The target is a bacterial DUF302 domain-containing protein, shown here as one chain: MLLIIVRTDHTTDKLVSVIESKGMKVFARVDHQKNAQSADLSLRPTQVVMFGNPKAGTPLMNCEQTVAIDLPQKILISEDADKKVWLSYNNPDYLKTRHNIKGCDTEIANISKALNAISTAATAK
The binder is a 66-residue miniprotein, and its starting sequence is: MVRVRGFPEDFDAFNPETARRYLPADAKLLSVDEEENSALFEYNGQRYRLSMSKDGYIISIRVLDD

Predicted complex (target, then binder):
């Protein structure tokens, strides 16, 4: 039996390791390509990791409860048509706009810094 | 004068102050491409591309192969 190894699996595994090393919990790993294959459909490698900790999410939800629909944070790991691997995430500044959040600027900035740090560490060679 | 679509009118994507919000703390910003909503930065000896969708909702990052 041959296993097809995709480059995004390596990056996703590293992402999970980075998240856990920072004391956060990984809630789910969704492999959209595998799900597509199970339905006889084609999709380039596309994985989502959902993660968080209550120290980050709770203050934001106290600021505006509707933000909970966009939590926990998610990072997308994908391979584009040129075989380049990208890590993508929802811009926390957009969360402020989407939910009309008044205040919580420090909490949003901290989430932005954390997402960038995690994504950069996970993609490092 | 070109504004990033999806952000408030007073938001200026990827000027030096705004771009720093999206970079690692010790990263060196190398260049900004406002028309493509992207930035090139260096961190820990490696170069990265940071991209923001035209509506500002999605941030993407990739390490460059060099």
């Amino acid at each position: 039996m041959l296993l097809i190894i995709v480059r995004t699996d390596h990056t996703t595994d590293k992402l999970v390791s980075v998240i856990e090393s920072k004391g956060m919990k990984v809630f789910a790993r969704v492999d959209h390509q595998k799900n597509a294959q199970s339905a006889d459909l084609s999709l380039r490698p596309t994985q989502v990791v959902m993660f968080g900790n209550p120290k980050a999410g709770t203050p934001l939800m106290n600021c505006e409860q509707t933000v909970a629909i966009d939590l926990p944070q998610k990072i997308l790991i994908s391979e584009d048509a040129d075989k380049k691997v990208w890590l993508s995430y929802n811009n926390p500044d957009y969360l402020k706009t989407r939910h009309n959040i008044k205040g919580c600027d420090t909490e949003i900035a901290n989430i932005s810094k954390a997402l960038n740090a995690i994504s950069t560490a996970a993609t490092a060679k | 004068m070109v504004r990033v679509r999806g952000f408030p009118e007073d938001f200026d994507a990827f000027n030096p102050e705004t771009a720093r919000r999206y970079l690692p703390a010790d990263a060196k910003l190398l260049s900004v491409d406002e028309e493509e909503n992207s930035a090139l930065f260096e961190y820990n000896g490696q170069r990265y591309r940071l991209s923001m969708s035209k509506d500002g909702y999605i941030i993407s990052i990739r390490v460059l192969d060099d």
Every structure and every binding outcome described here was computed by a structure prediction model; none was measured, so whether any of these designs really binds is unknown.

The first mutant carried four mutations to the binder: F to M at position 41, R to Y at position 49, G to P at position 56 and D to P at position 66. Together they were predicted to diminish binding strongly, so the starting design remained the parent, the design that each new set of mutations is made on until a mutant is predicted to beat it. In the parent, strand residue R49 lay against the target's W86, and the backbone of loop residue G56 hydrogen-bonded to the target's N91. F41 made only slight contact with T120, and D66 made none that lasted. The model could not place the mutant with confidence, so its new contacts cannot be read. One likely factor is the loss of arginine's positive charge, which can sit favorably beside an aromatic ring like that of W86.

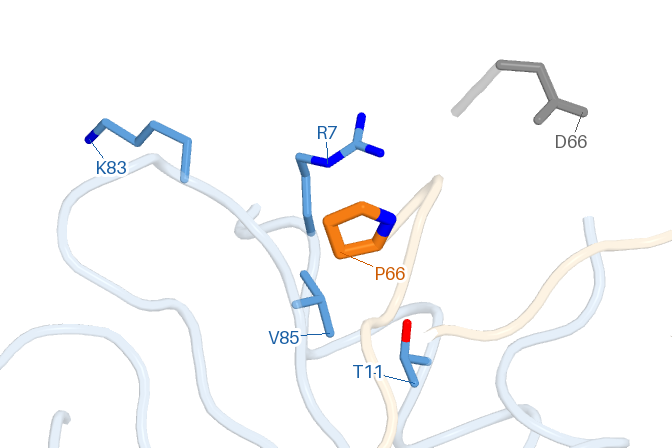
D to P at position 66, with the old side chain gray, the new one orange and the target's R7, T11, K83 and V85 blue, laid onto the parent's pose. Only one of the repeated predictions is pictured each time, with dashes for its possible hydrogen bonds; the discussion ignores those that don't recur across predictions.

Next came Y to F at position 22, Y to H at position 48, I to T at position 58 and I to V at position 61. This mutant was predicted to bind less well than the parent. Helix residue Y22 had rested on the target's N91 and D93 and hydrogen-bonded to D93; F22 kept only its backbone hydrogen bond to N116. On the neighboring strands, H48 exchanged contact with T120 for a hydrogen bond to T123, while V61 kept its backbone pairing with L87 but shifted its side chain to S119. T58 changed little. Phenylalanine has no hydroxyl, which probably explains the lost bond to D93, though the drop cannot be pinned on any one mutation.

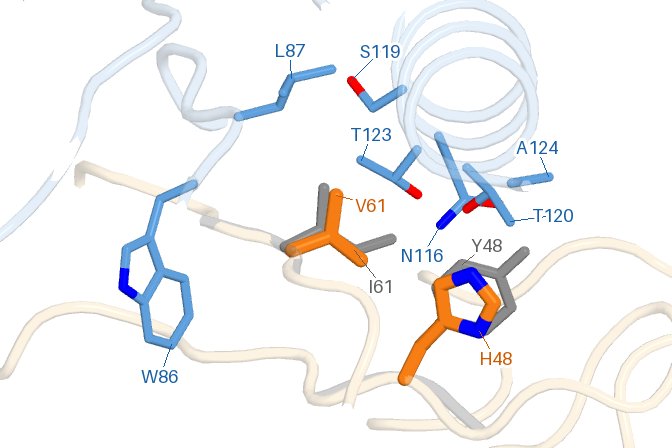
I to V at position 61 and Y to H at position 48, near the target's L87, S119, T120 and T123.

F to V at position 7 and R to E at position 62 were then made on the same parent. Predicted binding fell sharply. F7, in a loop, had no steady contact with the target, whereas R62, on the last strand, lay along K84, V85 and W86 even though its charge matches that of K84. The mutant had no reliable predicted placement. Glutamate's negative charge should suit K84, so charge alone does not explain the result; the shorter side chain may simply have covered less of the target.

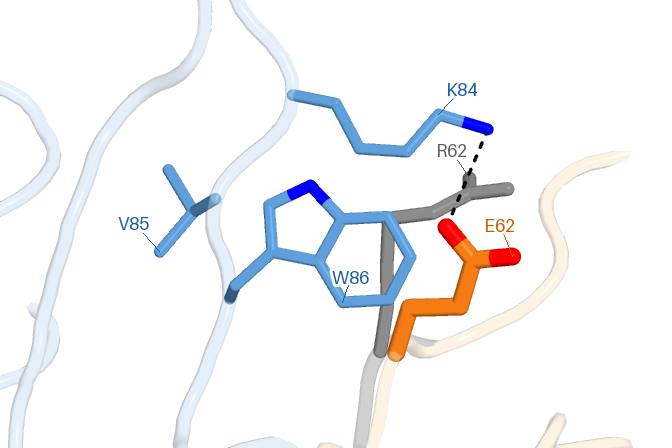
R to E at position 62, beside the target's K84, V85 and W86.

The following mutant combined Q to V at position 46 with Y to E at position 48, both on the third strand. A large loss of binding was predicted. In the parent, the side chain of Q46 touched A124 and K125 and hydrogen-bonded to the backbone of K125, while Y48 rested on T120. Neither replacement could be located with confidence. At position 48, glutamate removes an aromatic ring and adds a charge, which may suit the surface around T120 poorly.

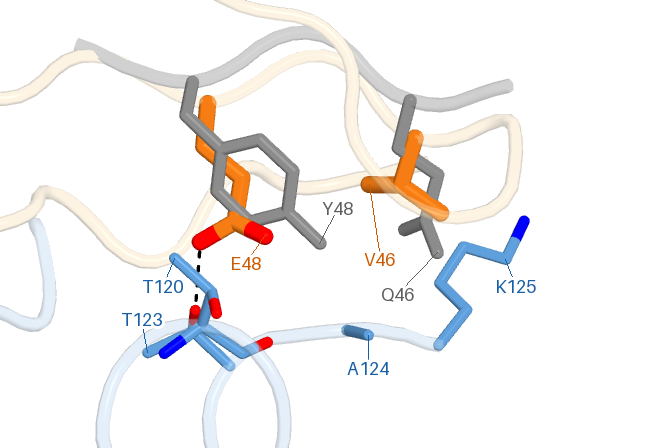
Y to E at position 48 and Q to V at position 46, near the target's T120, T123, A124 and K125.

Four mutations followed: P to R at position 24, L to V at position 50, G to S at position 56 and Y to Q at position 57. Again the mutant was predicted to bind far more weakly. Yet much of the interface survived: S56 and Q57 kept their backbone hydrogen bonds to N91, and Q57 still touched Y94. R24 held on to T120 but lost N116, and V50 gave up a slight contact with N116. Elsewhere, Y22 came away from D93 and V63 from K125. These losses look too small to explain so large a drop.

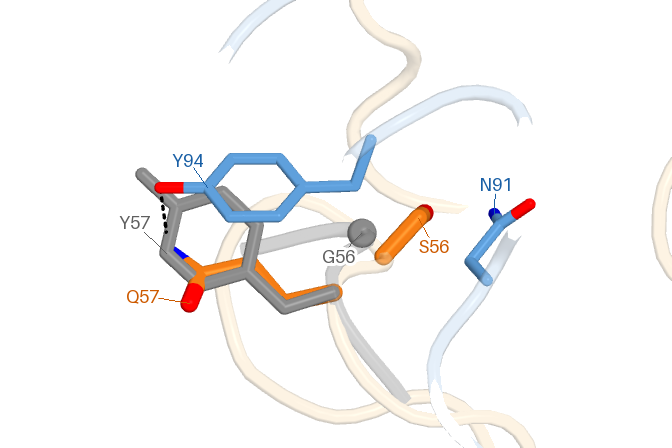
Y to Q at position 57 and G to S at position 56, near the target's N91 and Y94.

L to M at position 50 and R to K at position 62 made up the next mutant, which was predicted to diminish binding, though less severely. M50 touched N116 as lightly as leucine had. K62 kept the positive charge but now met only W86, where R62 had also covered K84 and V85. Arginine's larger head group offers more contact surface than lysine's, a plausible reason for the difference. F41 gained contact with T120, and Y48 gained a hydrogen bond to that residue's backbone, but P24 lost T120 and V63 lost K125.

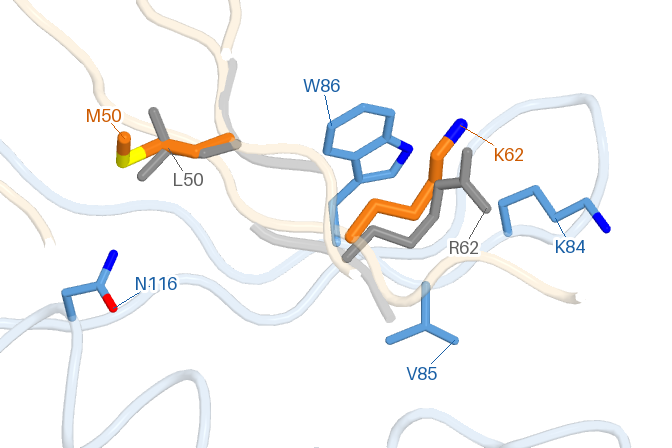
R to K at position 62 and L to M at position 50, near the target's K84, V85, W86 and N116.

Y to W at position 22 was paired with L to P at position 50. The prediction was a steep loss of binding. W22 kept its backbone hydrogen bond to N116 but lost contact with N91 and D93, along with the hydrogen bond to D93. Tryptophan is bulkier than tyrosine and may not have fitted the same space. Proline in a strand can also be disruptive, so the two mutations cannot be separated. V63 gained a backbone pairing with V85, evidently not enough to compensate.

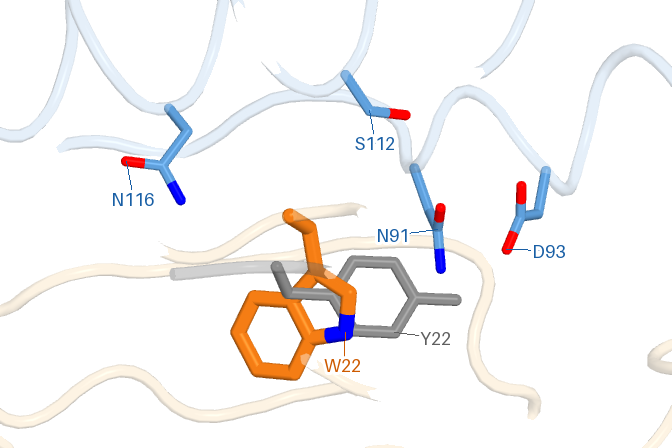
Y to W at position 22, near the target's N91, D93, S112 and N116.

Position 22 changed again, from Y to H, together with P to N at position 24. This mutant too was predicted to bind much less well than the parent. The residues replaced were Y22, with its contacts to N91 and D93, and P24, which rested on N116 and T120. No trustworthy placement emerged for the mutant. Histidine's ring is smaller and more polar than tyrosine's, so it may have filled the site less well, but the change at position 24 could matter just as much.

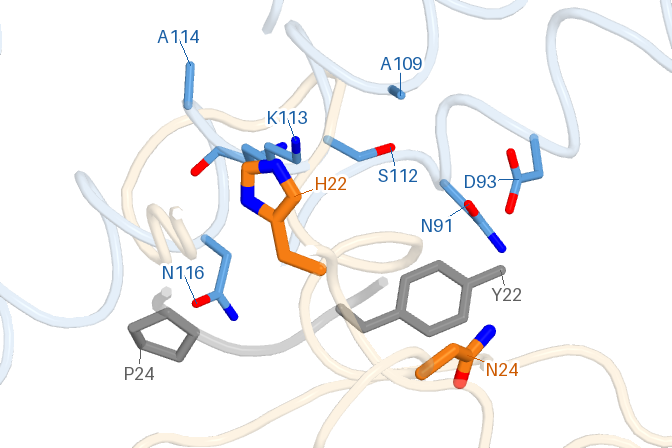
Y to H at position 22 and P to N at position 24, near the target's N91, D93, S112 and N116, laid onto the parent's pose.

The next four mutations were M to A at position 52, G to V at position 56, I to L at position 59 and S to D at position 60. A severe loss of binding was predicted. The fourth strand holds two of these positions: I59 paired with the backbone of Y89 and touched Y89 and N91, while S60 lay against W86 and S88 and hydrogen-bonded to S88. M52 added only slight contact with N91. The mutant's placement was too uncertain to read. Aspartate puts a negative charge where a small neutral side chain had sat against W86, which may have contributed.

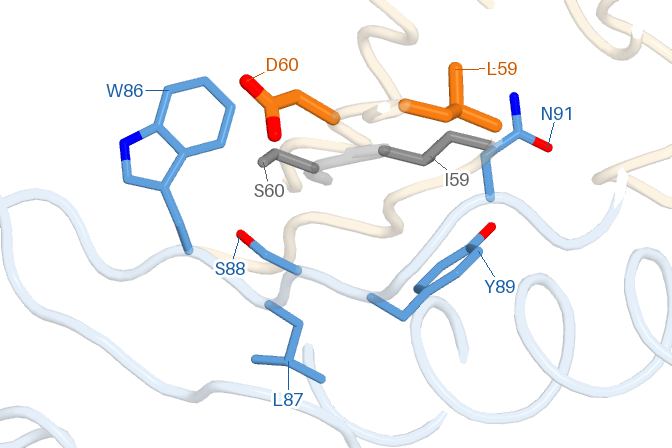
I to L at position 59 and S to D at position 60, near the target's W86, S88, Y89 and N91, laid onto the parent's pose.

Then came F to I at position 7, P to D at position 24, I to T at position 61 and R to L at position 62. Predicted binding was again far below the parent's. I61 had paired with the backbone of L87 and set its side chain against it, next to R62 with its broad contact along K84, V85 and W86. The model settled on no dependable position for the mutant. Threonine is more polar than isoleucine, a likely poorer match for L87, but the other mutations may have cost as much or more.

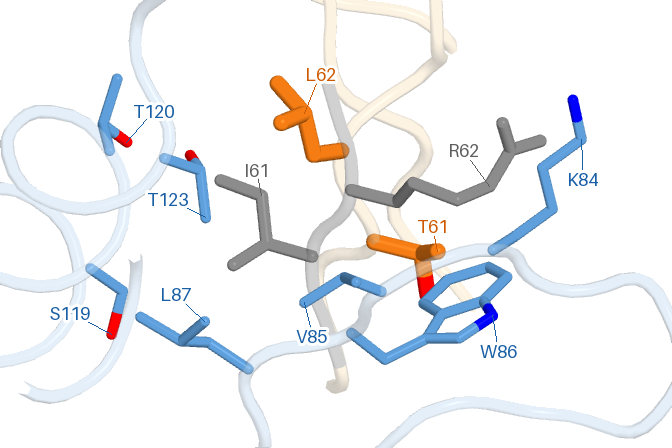
I to T at position 61 and R to L at position 62, near the target's K84, W86, L87 and S119, laid onto the parent's pose.

R to N at position 21 and R to F at position 62 each removed a positive charge. Together they were predicted to diminish binding drastically. R21, on the second helix, formed a salt bridge with the target's D93, which uncharged asparagine cannot do; that is a probable part of the loss. F62 is large, but it replaced the arginine that had run along K84, V85 and W86. With no firm placement for the mutant, the two effects cannot be divided.

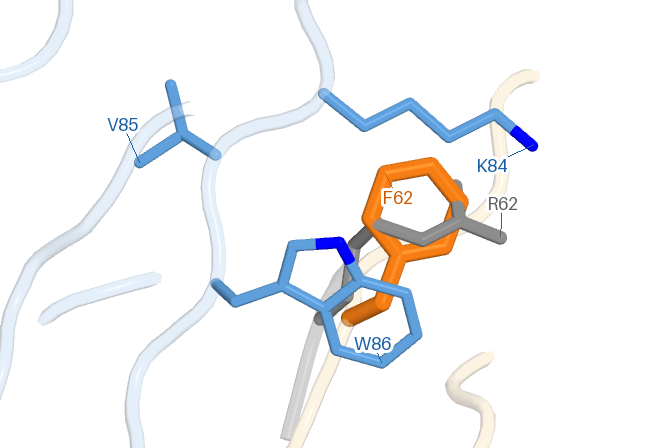
R to F at position 62, near the target's K84, V85 and W86.

Four mutations were made next: Q to F at position 46, Y to A at position 57, I to V at position 59 and I to L at position 61. They were predicted to leave binding about the same, and the parent was kept. F46 still touched K125 but lost A124 and the hydrogen bond to K125's backbone. A57 and V59 reproduced the contacts of the residues they replaced, and L61 moved from L87 to S119 and T120. Tyrosine's aromatic ring therefore seems to add little at position 57, although gains and losses among the four could be canceling out.

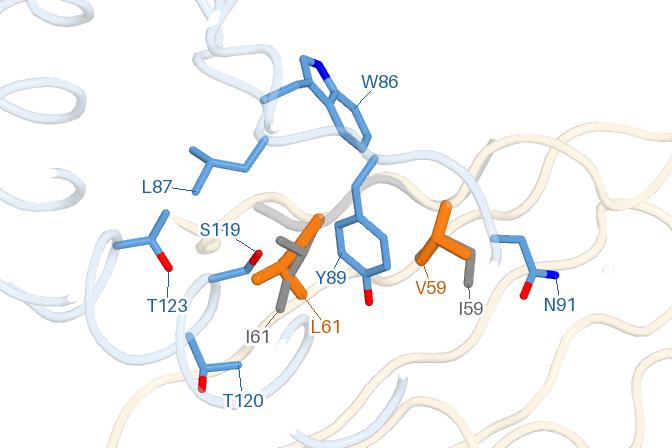
I to L at position 61 and I to V at position 59, near the target's L87, Y89, N91, S119 and T120.

L to I at position 23 was combined with I to V at position 61. This mutant was predicted to boost binding, and it became the new parent. I23, in the loop after the second helix, gained a backbone hydrogen bond to N116, replacing the one that Y22 had made. V61 kept its backbone pairing with L87 and turned its side chain to S119, as it had in an earlier, weaker mutant. Y22 also lost D93, and P24 lost N116. Valine's smaller size may ease the fit at position 61, but the contacts do not clearly explain the gain, nor do they show which mutation mattered.

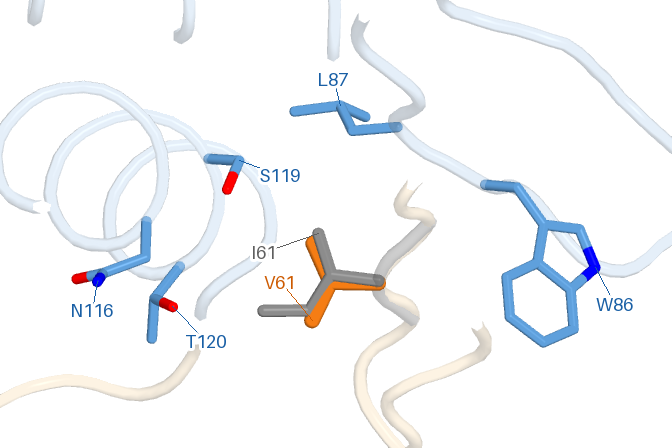
I to V at position 61, near the target's W86, L87, S119 and T120.

On this new parent, F to H at position 7, I to V at position 23, Y to G at position 43 and S to A at position 51 were made together. Binding was predicted to drop dramatically. In the new parent, F7 touched T97, I23 held its backbone hydrogen bond to N116, Y43 rested on T120 and S51 touched W86. None of the replacements could be placed reliably. Glycine has no side chain with which to reach T120, so position 43 is a reasonable suspect, though not a proven one.

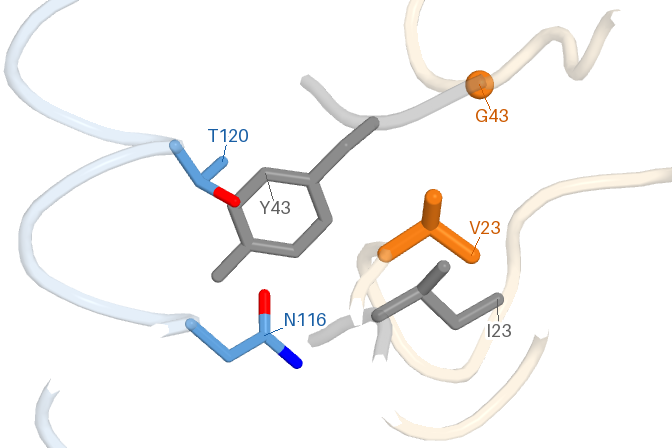
I to V at position 23 and Y to G at position 43, near the target's N116 and T120.

Y to F at position 57 and L to Y at position 64 came next, and the mutant was predicted to be a weaker binder than its parent. F57 kept every contact of Y57: the backbone pairing with N91 and the touch on Y94. Y64 lost the backbone hydrogen bond that L64 had made to K125. R49 and S51 also came away from W86, and V61 from S119, while Q46 and V63 gained hydrogen bonds. Lost contact with W86 may account for some of the decline.

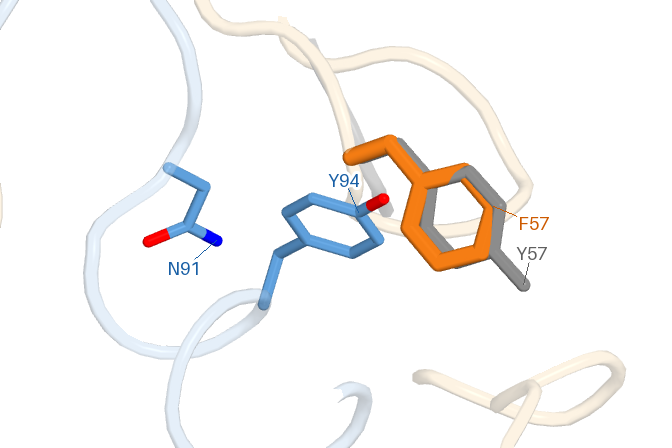
Y to F at position 57, near the target's N91 and Y94.

The next pair was V to M at position 61 and L to Q at position 64. It was predicted to reduce binding. M61 kept the pairing with L87 and reached T120 as well as S119, yet Q64 lost its steady contact with K125. Q46 let go of A124 and K125 and hydrogen-bonded to T123's backbone instead, and the bond to N116 passed from I23 back to Y22. Methionine's extra bulk may have disturbed its neighbors, so more contact at one position did not mean a better interface.

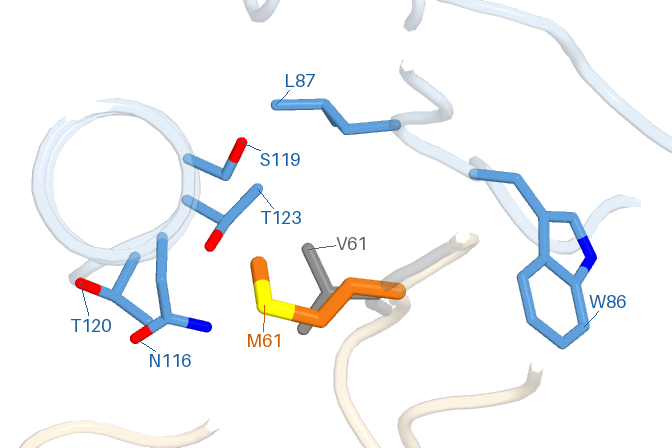
V to M at position 61, near the target's L87, S119, T120 and T123.

V to I at position 2, V to L at position 61, R to V at position 62 and L to R at position 64 were then tried together. Weaker binding was predicted. The whole binder shifted on the target, costing R21 its salt bridge with D93 and Y22 its contacts with N91. L61 touched more of the target, adding T120 and T123, but V62 no longer reached V85. Losing the charge pairing at D93 probably hurt, though the shift prevents blaming any single mutation.

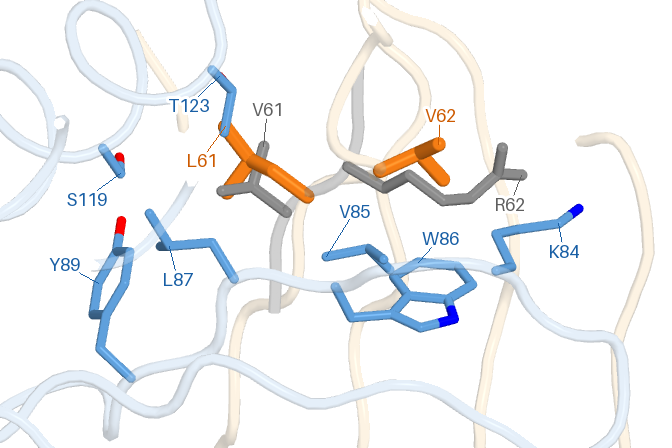
V to L at position 61 and R to V at position 62, near the target's K84, W86, L87, S119 and T123.

R to S at position 49 and S to V at position 60 both altered contacts with the target's W86. The mutant was predicted to lose a great deal of binding. R49 had lain against W86, and S60 had touched W86 and S88 while hydrogen-bonding to S88. No confident placement was found. Valine's side chain cannot form that hydrogen bond, and serine is far shorter than arginine, so either mutation could be responsible.

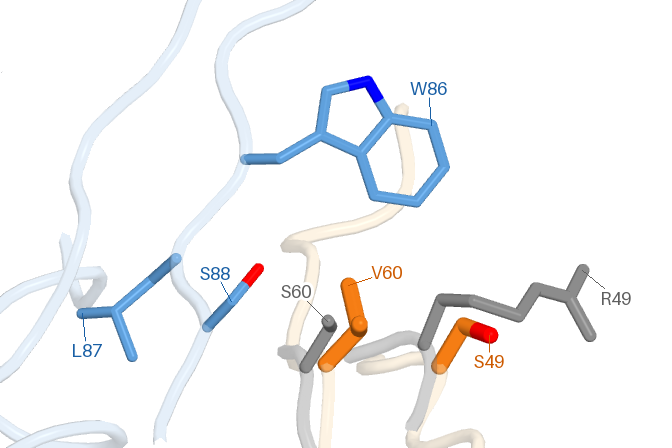
S to V at position 60 and R to S at position 49, near the target's W86, L87 and S88.

Then V to D at position 4, R to K at position 5, Y to F at position 22 and V to N at position 63 were combined. This mutant was predicted to boost binding and became the parent. D4 and K5, on the first helix, touched nothing on the target, as before. F22 gave up tyrosine's hydrogen bonds to N91 and D93 but still rested on N91. N63 lost K125, yet its side chain hydrogen-bonded to the backbone of T123, which valine's could not do; that is a likely contribution. R21 gained a backbone hydrogen bond to N116, while S51 lost W86 and L64 lost K125. The four mutations were never separated, so none can take the credit.

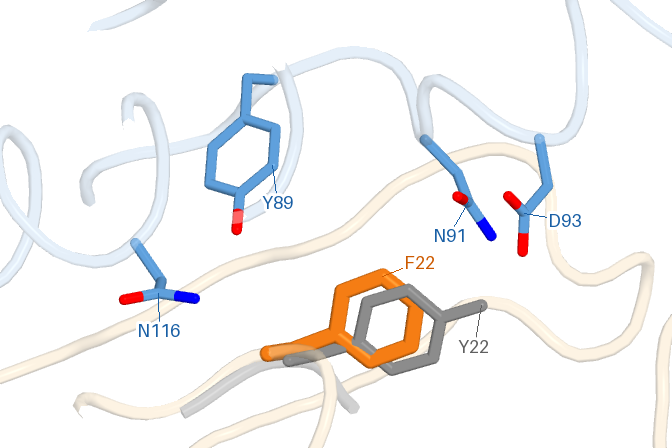
Y to F at position 22, near the target's Y89, N91, D93 and N116.

That last mutant is the best design overall, predicted to bind far more strongly than the starting design, from which it differs at positions 4, 5, 22, 23, 61 and 63: MVRDKGFPEDFDAFNPETARRFIPADAKLLSVDEEENSALFEYNGQRYRLSMSKDGYIISVRNLDD

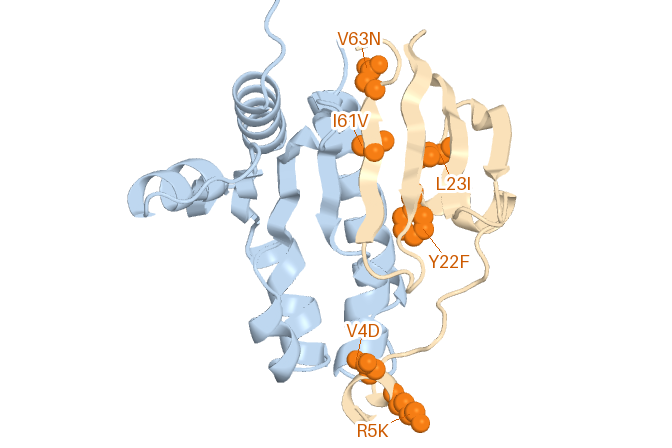
The whole final complex, with the target pale blue, the binder pale orange and the side chains that differ from the start shown as orange spheres.

The predictions favor a binder whose last strand, positions 59 to 63, pairs with the target strand running from K84 to N90. Position 59 wants a branched, greasy side chain: isoleucine is in the best design, and valine appeared in a mutant that held level. Position 60 favors small, polar serine, which bonds to S88. At position 61, valine is in the best design, while the mutants with methionine or threonine did worse and those with leucine never improved. Position 62 favors arginine despite its closeness to K84: every mutant that replaced it was predicted to be weaker, always alongside other mutations. Asparagine suits position 63, where it can bond to T123's backbone.

Around that strand, an arginine at position 21 answers D93 and another at position 49 covers W86. Position 22 accepts phenylalanine or tyrosine, while the mutants with tryptophan or histidine fared badly. Tyrosines at positions 43 and 48 and proline at position 24 rest on T120, and no mutant that changed them was predicted to improve. Glycine at position 56 is also best kept. Position 57 works mainly through its backbone, so its side chain seems more open to change.

What to avoid, on these predictions, is removing the positive charges facing D93 and W86, placing a negative charge at position 48 or 60, or counting contacts as if each were a gain. Most of these mutations were tested in company, so each lesson is a lead to test alone.